# Shaping a nanobody interface against a bacterial cupin

The target is a cupin type-2 domain-containing protein from the Terrabacteria group, possibly a single domain of it: MHREELMSTPQSWAGIVRTPPGSASGWHHHGEYDSYIYGISGKTRLEFGPGGKESLEGEPGDVLYIPKGIVHRELALGSEEGAAFLVRVGKGEPVINVDGPDE

The starting binder is a 115-residue nanobody (VHH): EVQLVESGGGLVQTGDSLRLSCAASGSLSKYPALAWFRQAPGKQRELVARVDRSGRADYADFAKVRFTISRDTAKQTVYLQMSSLRPEDTAVYYCAVTKDYDLYWGQGTQVTVSS

Predicted complex (target, then binder):
């Protein structure tokens, strides 16, 4: 993953993220940050909820919202590099990895 | 850091089946997903299949019917079962692990499918 910062304040970060095709995150949450993700290219699947059984897919032009503290993971779908505009609002540690969702 | 070594490639005929194996030198448990990719001559490397720690798998459209990804946690091994092979499946096949949107590759194994 490549992150390009566009703007930063004491309470926010905004930038472009680019992800390799077929890559995935681990299970994590963003602590005290709310996150807003506008898809530029590629398709993403967000998995969450008990057992990781709930999901949403984002296409270019969609906005995904991830509230603070919500355990989730992201999967890059398709054969091309993904790109998105990401805004984080909050403070503290922005990525906290966990072993998995609640069962 | 885990090291990945692919095996099981070779020259086969159209319609044959082949099982690829990927041996890991360390624990796979810290990687949220394991995958197979392939790269045909003159093409970009593309996802074939991905499997997570719970055993859920995702497949590229071309692989959904003919290929199966699996893992053996006790052996630290990932498999790709390929059936009904076609000349278009000729490629170097790479095993990979993914963590934090990074991909870590093996050296690859050649699969060649003759008509």
């Amino acid at each position: 993953m490549h992150r390009e910062e566009l703007m930063s304040t004491p309470q926010s970060w905004a930038g472009i993220v680019r992800t390799p095709p077929g890559s995935a995150s681990g299970w994590h949450h963003h602590g005290e940050y709310d996150s807003y993700i506008y898809g530029i290219s590629g398709k993403t699947r967000l998995e969450f909820g008990p057992g990781g059984k709930e999901s949403l897919e984002g296409e270019p032009g969609d906005v995904l919202y991830i509230p603070k503290g919500i355990v989730h993971r992201e999967l890059a779908l398709g054969s091309e590099e993904g790109a998105a505009f990401l805004v984080r609002v909050g403070k503290g540690e922005p990525v906290i990895n966990v072993d998995g969702p609640d069962e | 850091e885990v090291q990945l070594v692919e095996s099981g490639g070779g020259l086969v005929q159209t319609g044959d089946s082949l099982r690829l194996s990927c041996a890991a030198s360390g624990s796979l448990s810290k990687y949220p997903a394991l995958a197979w990719f392939r790269q045909a001559p003159g093409k970009q490397r593309e996802l074939v299949a991905r499997v997570d720690r719970s055993g859920r798998a995702d497949y590229a459209d071309f692989a959904k019917v003919r290929f199966t990804i699996s893992r053996d946690t006790a052996k630290q091994t990932v498999y790709l079962q390929m059936s009904s092979l076609r000349p278009e499946d000729t490629a170097v096949y790479y095993c990979a692990v993914t963590k934090d949107y990074d991909l870590y590759w093996g050296q690859g194994t050649q699969v060649t499918v003759s008509s």

Residues are numbered sequentially along each chain, without an antibody numbering scheme. All structures and binding effects described here are predictions, and none has been measured.

The site has two neighboring parts. One is a target loop running from Pro20 to Gly26, whose small residues leave the backbone accessible. The nanobody meets it mainly with CDR1 and CDR3, while framework residues Phe37 and Leu47 rest against target Gly22. The other is a strand surface bearing the target's charged Arg45, Glu47 and Arg73 and hydrophobic Leu75, which faces CDR2.

Each design is compared with the reference, the best design up to that point. The starting nanobody is the first reference.

## Design 1: P32A

Binder Pro32, in CDR1, lies against target Gly26. Replacing it with alanine gives a design that ranks worse, so the reference stays.

No reliable complex emerges, leaving the new contacts unknown. Alanine may simply offer too little side chain to engage this part of the loop.

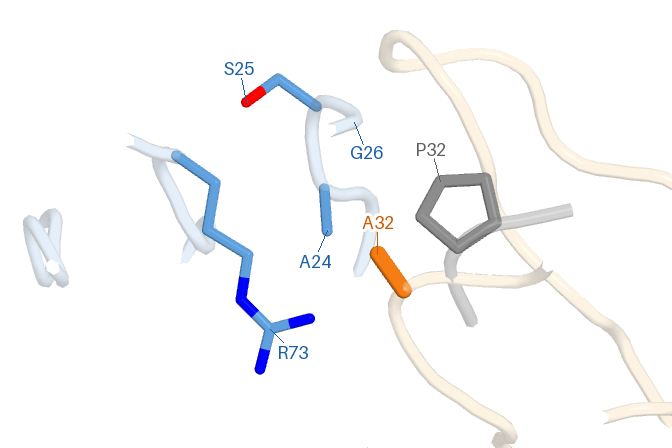
P32A beside target Ala24, Ser25, Gly26 and Arg73, with the old side chain gray, the new one orange and target residues blue. In every panel, a dashed line is a polar contact in that particular model; the discussion ignores those that don't recur across predictions.

## Design 2: L103A

In CDR3, binder Leu103 rests against target Ser23. With alanine here, the nanobody is expected to be a weaker binder, and the substitution is dropped.

Its placement on the target is uncertain. A methyl group probably cannot cover the surface that leucine reaches.

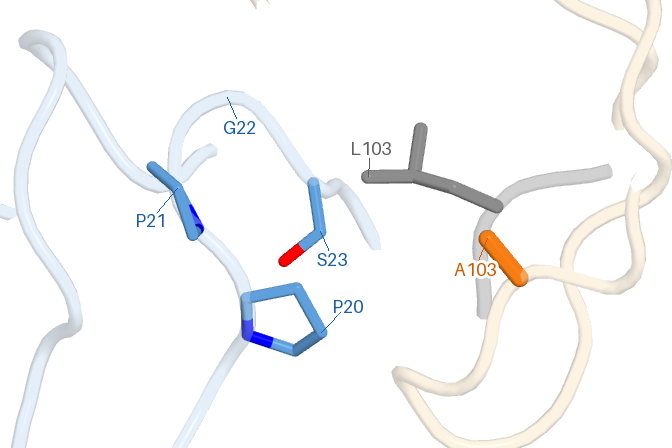
L103A near target Pro20, Pro21, Gly22 and Ser23.

## Design 3: T98N

Binder Thr98, also in CDR3, touches target Ala24 and hydrogen-bonds to its backbone. The asparagine variant ranks worse and is set aside.

The model cannot settle on a binding arrangement. Asparagine can form hydrogen bonds too, but its polar atoms sit farther out and may be poorly placed in these surroundings.

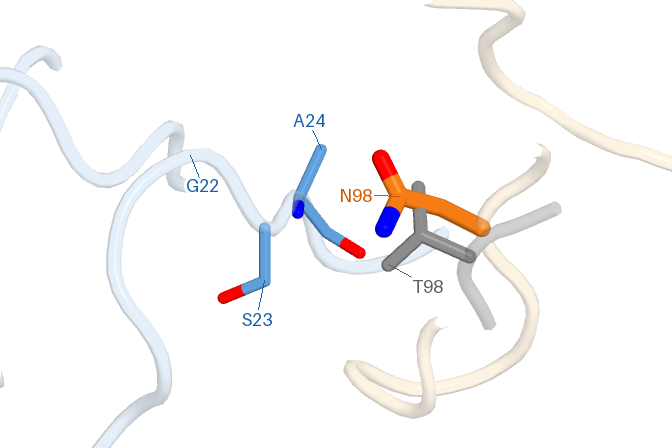
T98N near target Gly22, Ser23 and Ala24.

## Design 4: L103V

This substitution puts valine in place of binder Leu103, the neighbor of target Ser23. A weaker binder is expected, and leucine stays.

Again there is no dependable structure. Valine is hydrophobic but shorter and branched nearer the backbone, which suggests that reach or shape matters here.

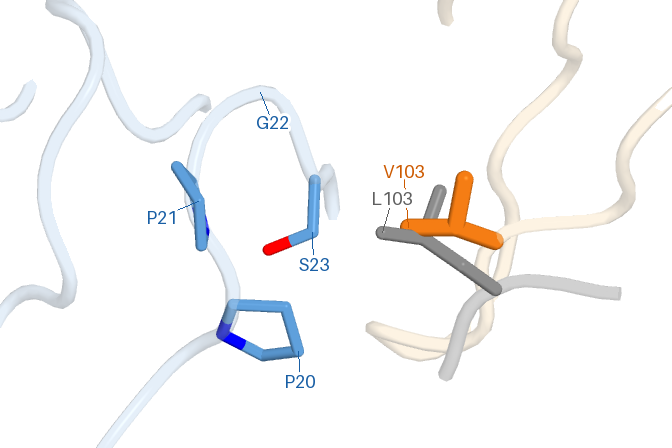
L103V beside target Pro20 through Ser23.

## Design 5: P32K and D58G

Binder Pro32, against target Gly26, becomes lysine, while CDR2 residue Asp58, which forms a salt bridge with target Arg45, becomes glycine. The design ranks far worse, and neither substitution is kept.

The complex is too uncertain to inspect. Glycine cannot make the salt bridge, and lysine brings a long, charged chain to a close contact. Either or both could be responsible.

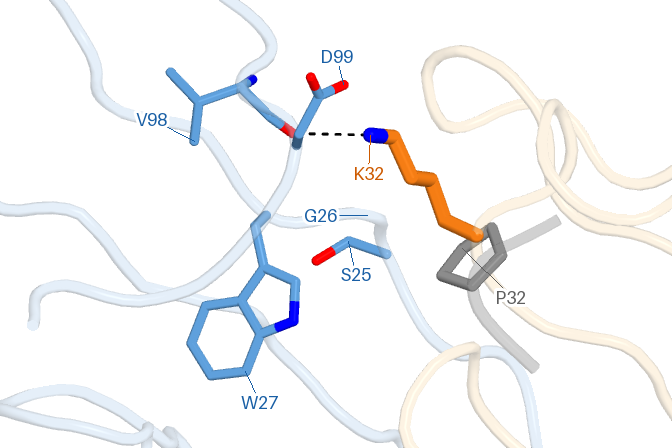
P32K with target Ser25, Gly26, Trp27, Val98 and Asp99.

## Design 6: D100E and Y101I

Binder Asp100 only grazes target Met1, Ala24 to Gly26, and Asn97. Binder Tyr101 nestles among target Met1, Thr19, Ser23 to Ser25, and Glu74, hydrogen-bonding to Glu74 and pairing its backbone with those of Met1 and Ala24. Changing them to glutamate and isoleucine, respectively, is expected to give a weaker binder. The reference stands.

No trustworthy pose results. Losing tyrosine's broad ring and hydroxyl is a plausible cause, although the longer acid at position 100 may contribute.

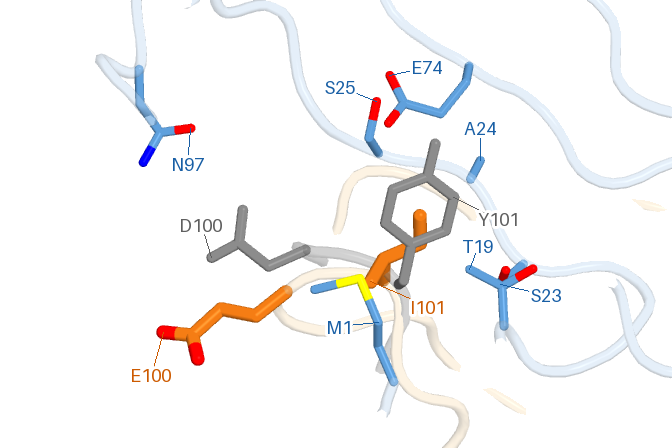
Y101I and D100E among target Met1, Thr19, Ser23, Ala24, Ser25, Glu74 and Asn97.

## Design 7: D58Y

Here tyrosine replaces binder Asp58, the salt-bridge partner of target Arg45. The result ranks worse and is not carried forward.

The binding geometry is unresolved, but a neutral ring cannot balance arginine's positive charge, which is a likely cost.

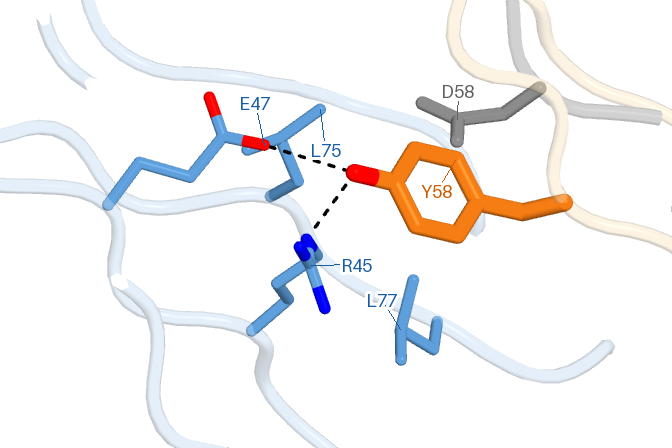
D58Y near target Arg45, Glu47, Leu75 and Leu77.

## Design 8: L103G

Glycine removes the side chain with which binder Leu103 meets target Ser23. This design is expected to be a far weaker binder, so the reference is unchanged.

It has no reliable pose. Alanine and valine both rank below leucine, and glycine falls further, consistent with a need for bulk. Glycine may also loosen CDR3.

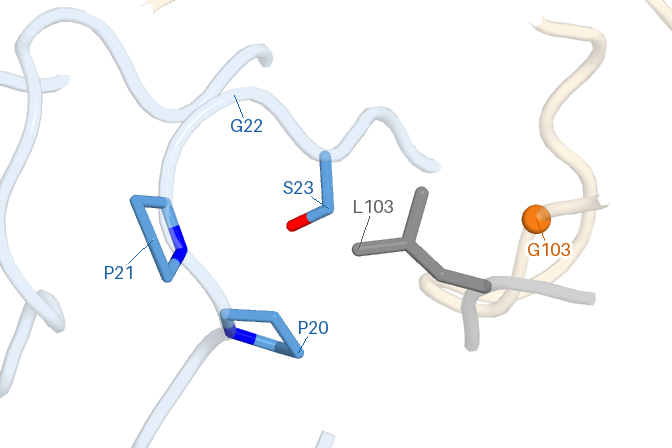
L103G alongside target Pro20 through Ser23.

## Design 9: P32N

Asparagine takes the place of binder Pro32, which touches target Gly26. The design ranks better and becomes the reference.

Asn32 contacts both Ser25 and Gly26 of the target and hydrogen-bonds to the Gly26 backbone. A compact amide seems suited to this exposed backbone, offering a polar interaction that proline and alanine side chains cannot. Elsewhere, binder Asp52 no longer lies close to the like-charged target Glu47, which may also help.

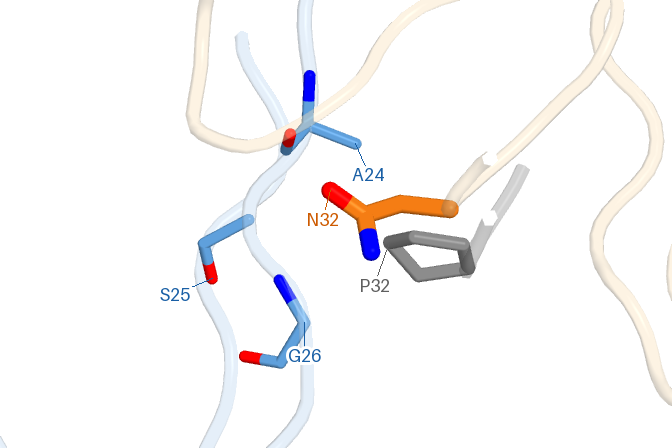
P32N beside target Ala24, Ser25 and Gly26.

## Design 10: Y101W

In the reference, binder Tyr101 contacts target Met1, Thr19, Ala24, Ser25 and Glu74, with hydrogen bonds to Glu74 and the Ala24 backbone. With tryptophan instead, the design ranks about the same, and tyrosine is retained.

Trp101 keeps the packing and the backbone pairing with Ala24. It adds contact with target Ser23 but loses the hydrogen bond to Glu74. These changes may offset each other, suggesting that a large aromatic ring matters more than the hydroxyl.

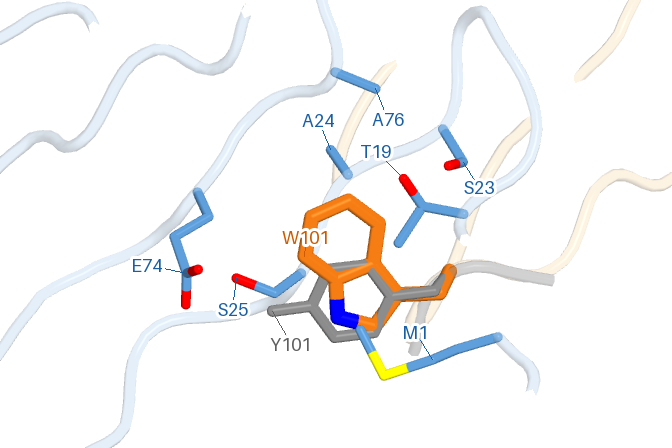
Y101W among target Met1, Thr19, Ser23, Ala24, Ser25, Glu74 and Ala76.

## Design 11: T98D

Binder Thr98 now touches target Ser23 and Ala24 and hydrogen-bonds to the Ala24 backbone. Substituting aspartate is expected to make a much weaker binder, and the design is discarded.

The prediction yields no dependable interface. In this reference, trading a working hydroxyl contact for a charged group that is costly to bury may be unfavorable.

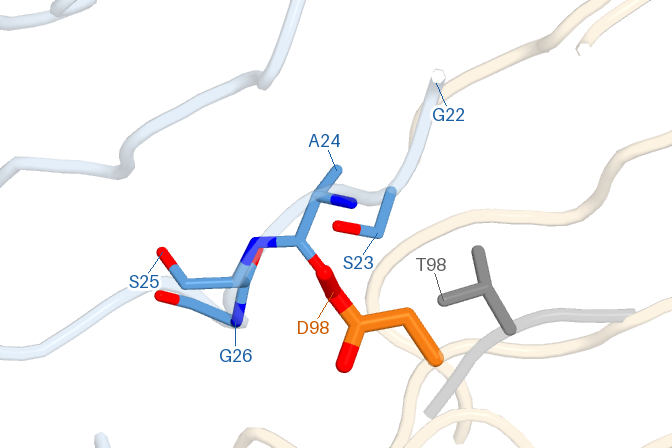
T98D beside target Gly22 through Gly26.

## Design 12: R56Y

Binder Arg56, in CDR2, forms a salt bridge with target Glu47 and a hydrogen bond to the Gly52 backbone, though it sits near the similarly charged target Arg73. Tyrosine at this position ranks worse, so arginine stays.

Tyr56 lies against target Arg45 and makes neither polar link. Binder Asp58 also loses its salt bridge to Arg45, and binder Arg50 its hydrogen bond to the target Gly22 backbone. Arg50 is no longer near Arg45, but relief from like charges apparently cannot repay the disrupted network.

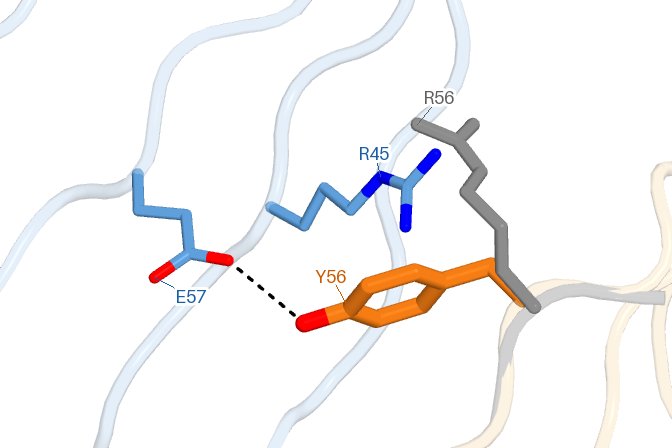
R56Y with target Arg45 and Glu57, the earlier binder overlaid on the new pose.

## Design 13: A33F and R53K

Neither binder Ala33 in CDR1 nor Arg53 in CDR2 has a steady contact with the target. They become phenylalanine and lysine, respectively. The design is expected to be a far stronger binder and becomes the reference, with both substitutions.

Phe33 reaches target Ala24, Arg73 and Leu75, bridging the loop and the strand surface, while Lys53 makes no lasting contact. A ring filling unused space is the likelier explanation, though neither substitution is tested alone. The gain comes despite binder Thr98 losing its hydrogen bond to the Ala24 backbone.

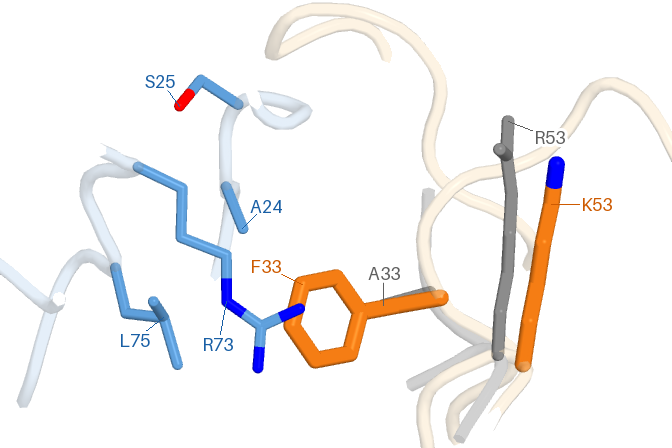
A33F and R53K, shown with target Ala24, Ser25, Arg73 and Leu75.

## Design 14: T98D

Binder Thr98, which at this stage simply rests against target Ala24, is again changed to aspartate. This time the design ranks better, and it is adopted as the reference.

Asp98 touches target Ser23 and restores a hydrogen bond to the Ala24 backbone. Binder Asp58 gains contact with target Leu75, and binder Asp100 a hydrogen bond to the target Gly26 backbone. Meanwhile, binder Asn32 loses its own bond to Gly26, and Tyr101 its packing against target Glu74.

The reversal from design 11 shows how much context matters. With Phe33 and Lys53 present, threonine has no hydrogen bond to give up, and the altered fit may position aspartate more favorably.

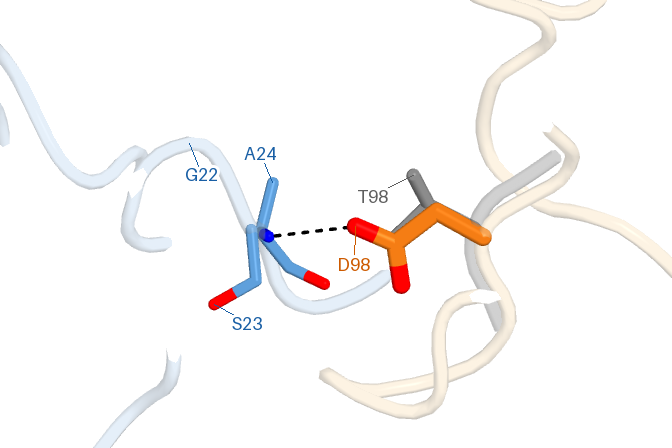
T98D next to target Gly22, Ser23 and Ala24.

## Design 15: N32G and D102F

Binder Asn32, which lies against target Ser25 and Gly26, becomes glycine. CDR3 residue Asp102, with no consistent target contact, becomes phenylalanine. The pair ranks far worse, and the reference holds.

No clear pose is found. Removing the side chain at position 32 could cost packing, in line with the alanine result, but an effect of Phe102 cannot be excluded.

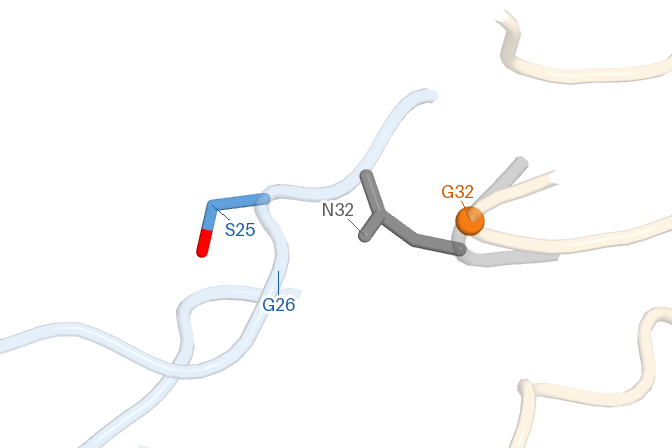
N32G near target Ser25 and Gly26, with the variant overlaid on the earlier design's pose.

## Design 16: D58F

Binder Asp58 pairs with target Arg45 and also touches Leu75. Its phenylalanine variant is expected to be a weaker binder and is not kept.

Phe58 contacts target Glu47 and Leu75, but the salt bridge is gone, and binder Arg56 now lies near the positively charged Arg45. Together with the tyrosine result, this suggests that aromatic packing does not replace the negative charge.

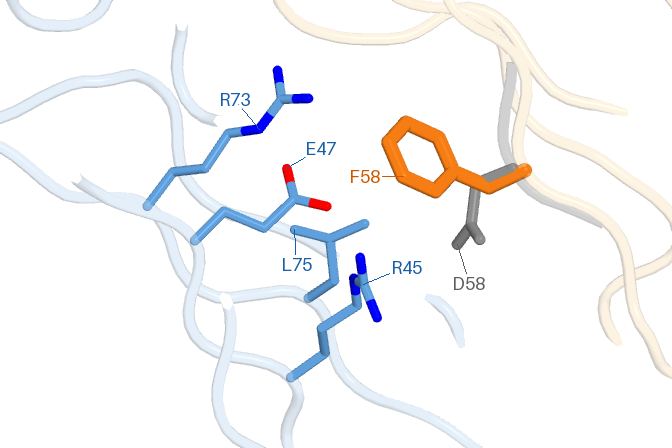
D58F among target Arg45, Glu47, Arg73 and Leu75.

## Design 17: D102E

Binder Asp102, which has no steady target partner, is lengthened to glutamate. The ranking is essentially unchanged, so aspartate remains.

Glu102 finds no lasting contact either. Keeping the same charge at a position that does not engage the target seems to matter little.

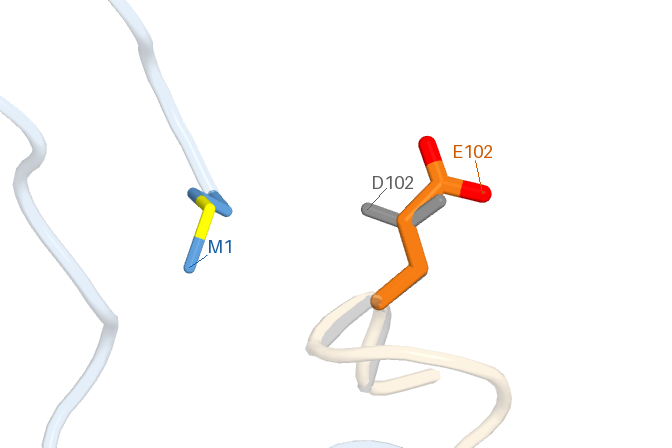
D102E shown with target Met1.

## What this target wants from a binder

The best design overall is design 14, carrying P32N, A33F, R53K and T98D. It ranks far better than the starting nanobody, and its interface is predicted with confidence.

Its sequence is: EVQLVESGGGLVQTGDSLRLSCAASGSLSKYNFLAWFRQAPGKQRELVARVDKSGRADYADFAKVRFTISRDTAKQTVYLQMSSLRPEDTAVYYCAVDKDYDLYWGQGTQVTVSS

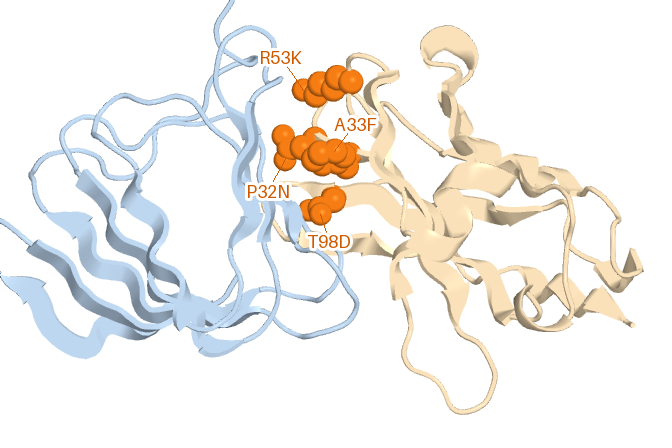
The whole final complex, with the target pale blue, the binder pale orange and side chains that differ from the start as orange spheres.

Along the target loop, the predictions favor close packing and compact polar groups that can meet the backbone. Binder Asn32 lies against target Ser25 and Gly26, while binder Asp98 and Asp100 hydrogen-bond to the backbones of Ala24 and Gly26. Aspartate at 98 is favored only once Phe33 and Lys53 are present.

The models also favor larger side chains around this loop: tyrosine or tryptophan at binder position 101, leucine at 103 against target Ser23, and probably phenylalanine at 33, spanning target Ala24, Arg73 and Leu75. Framework Phe37 and Leu47 cover target Gly22, though neither is varied.

On the strand surface, the predictions favor complementary charges, with binder Arg56 facing target Glu47 and binder Asp58 facing target Arg45. Two other CDR2 residues, also unvaried, complete the network: Asp52 pairs with target Arg73, and Arg50 hydrogen-bonds to the backbones of target Gly22, Ser23 and Ala76.

The changes to avoid, by these predictions, are shortening Leu103, placing a very small residue at position 32, and trading the charges at 56 or 58 for aromatic rings.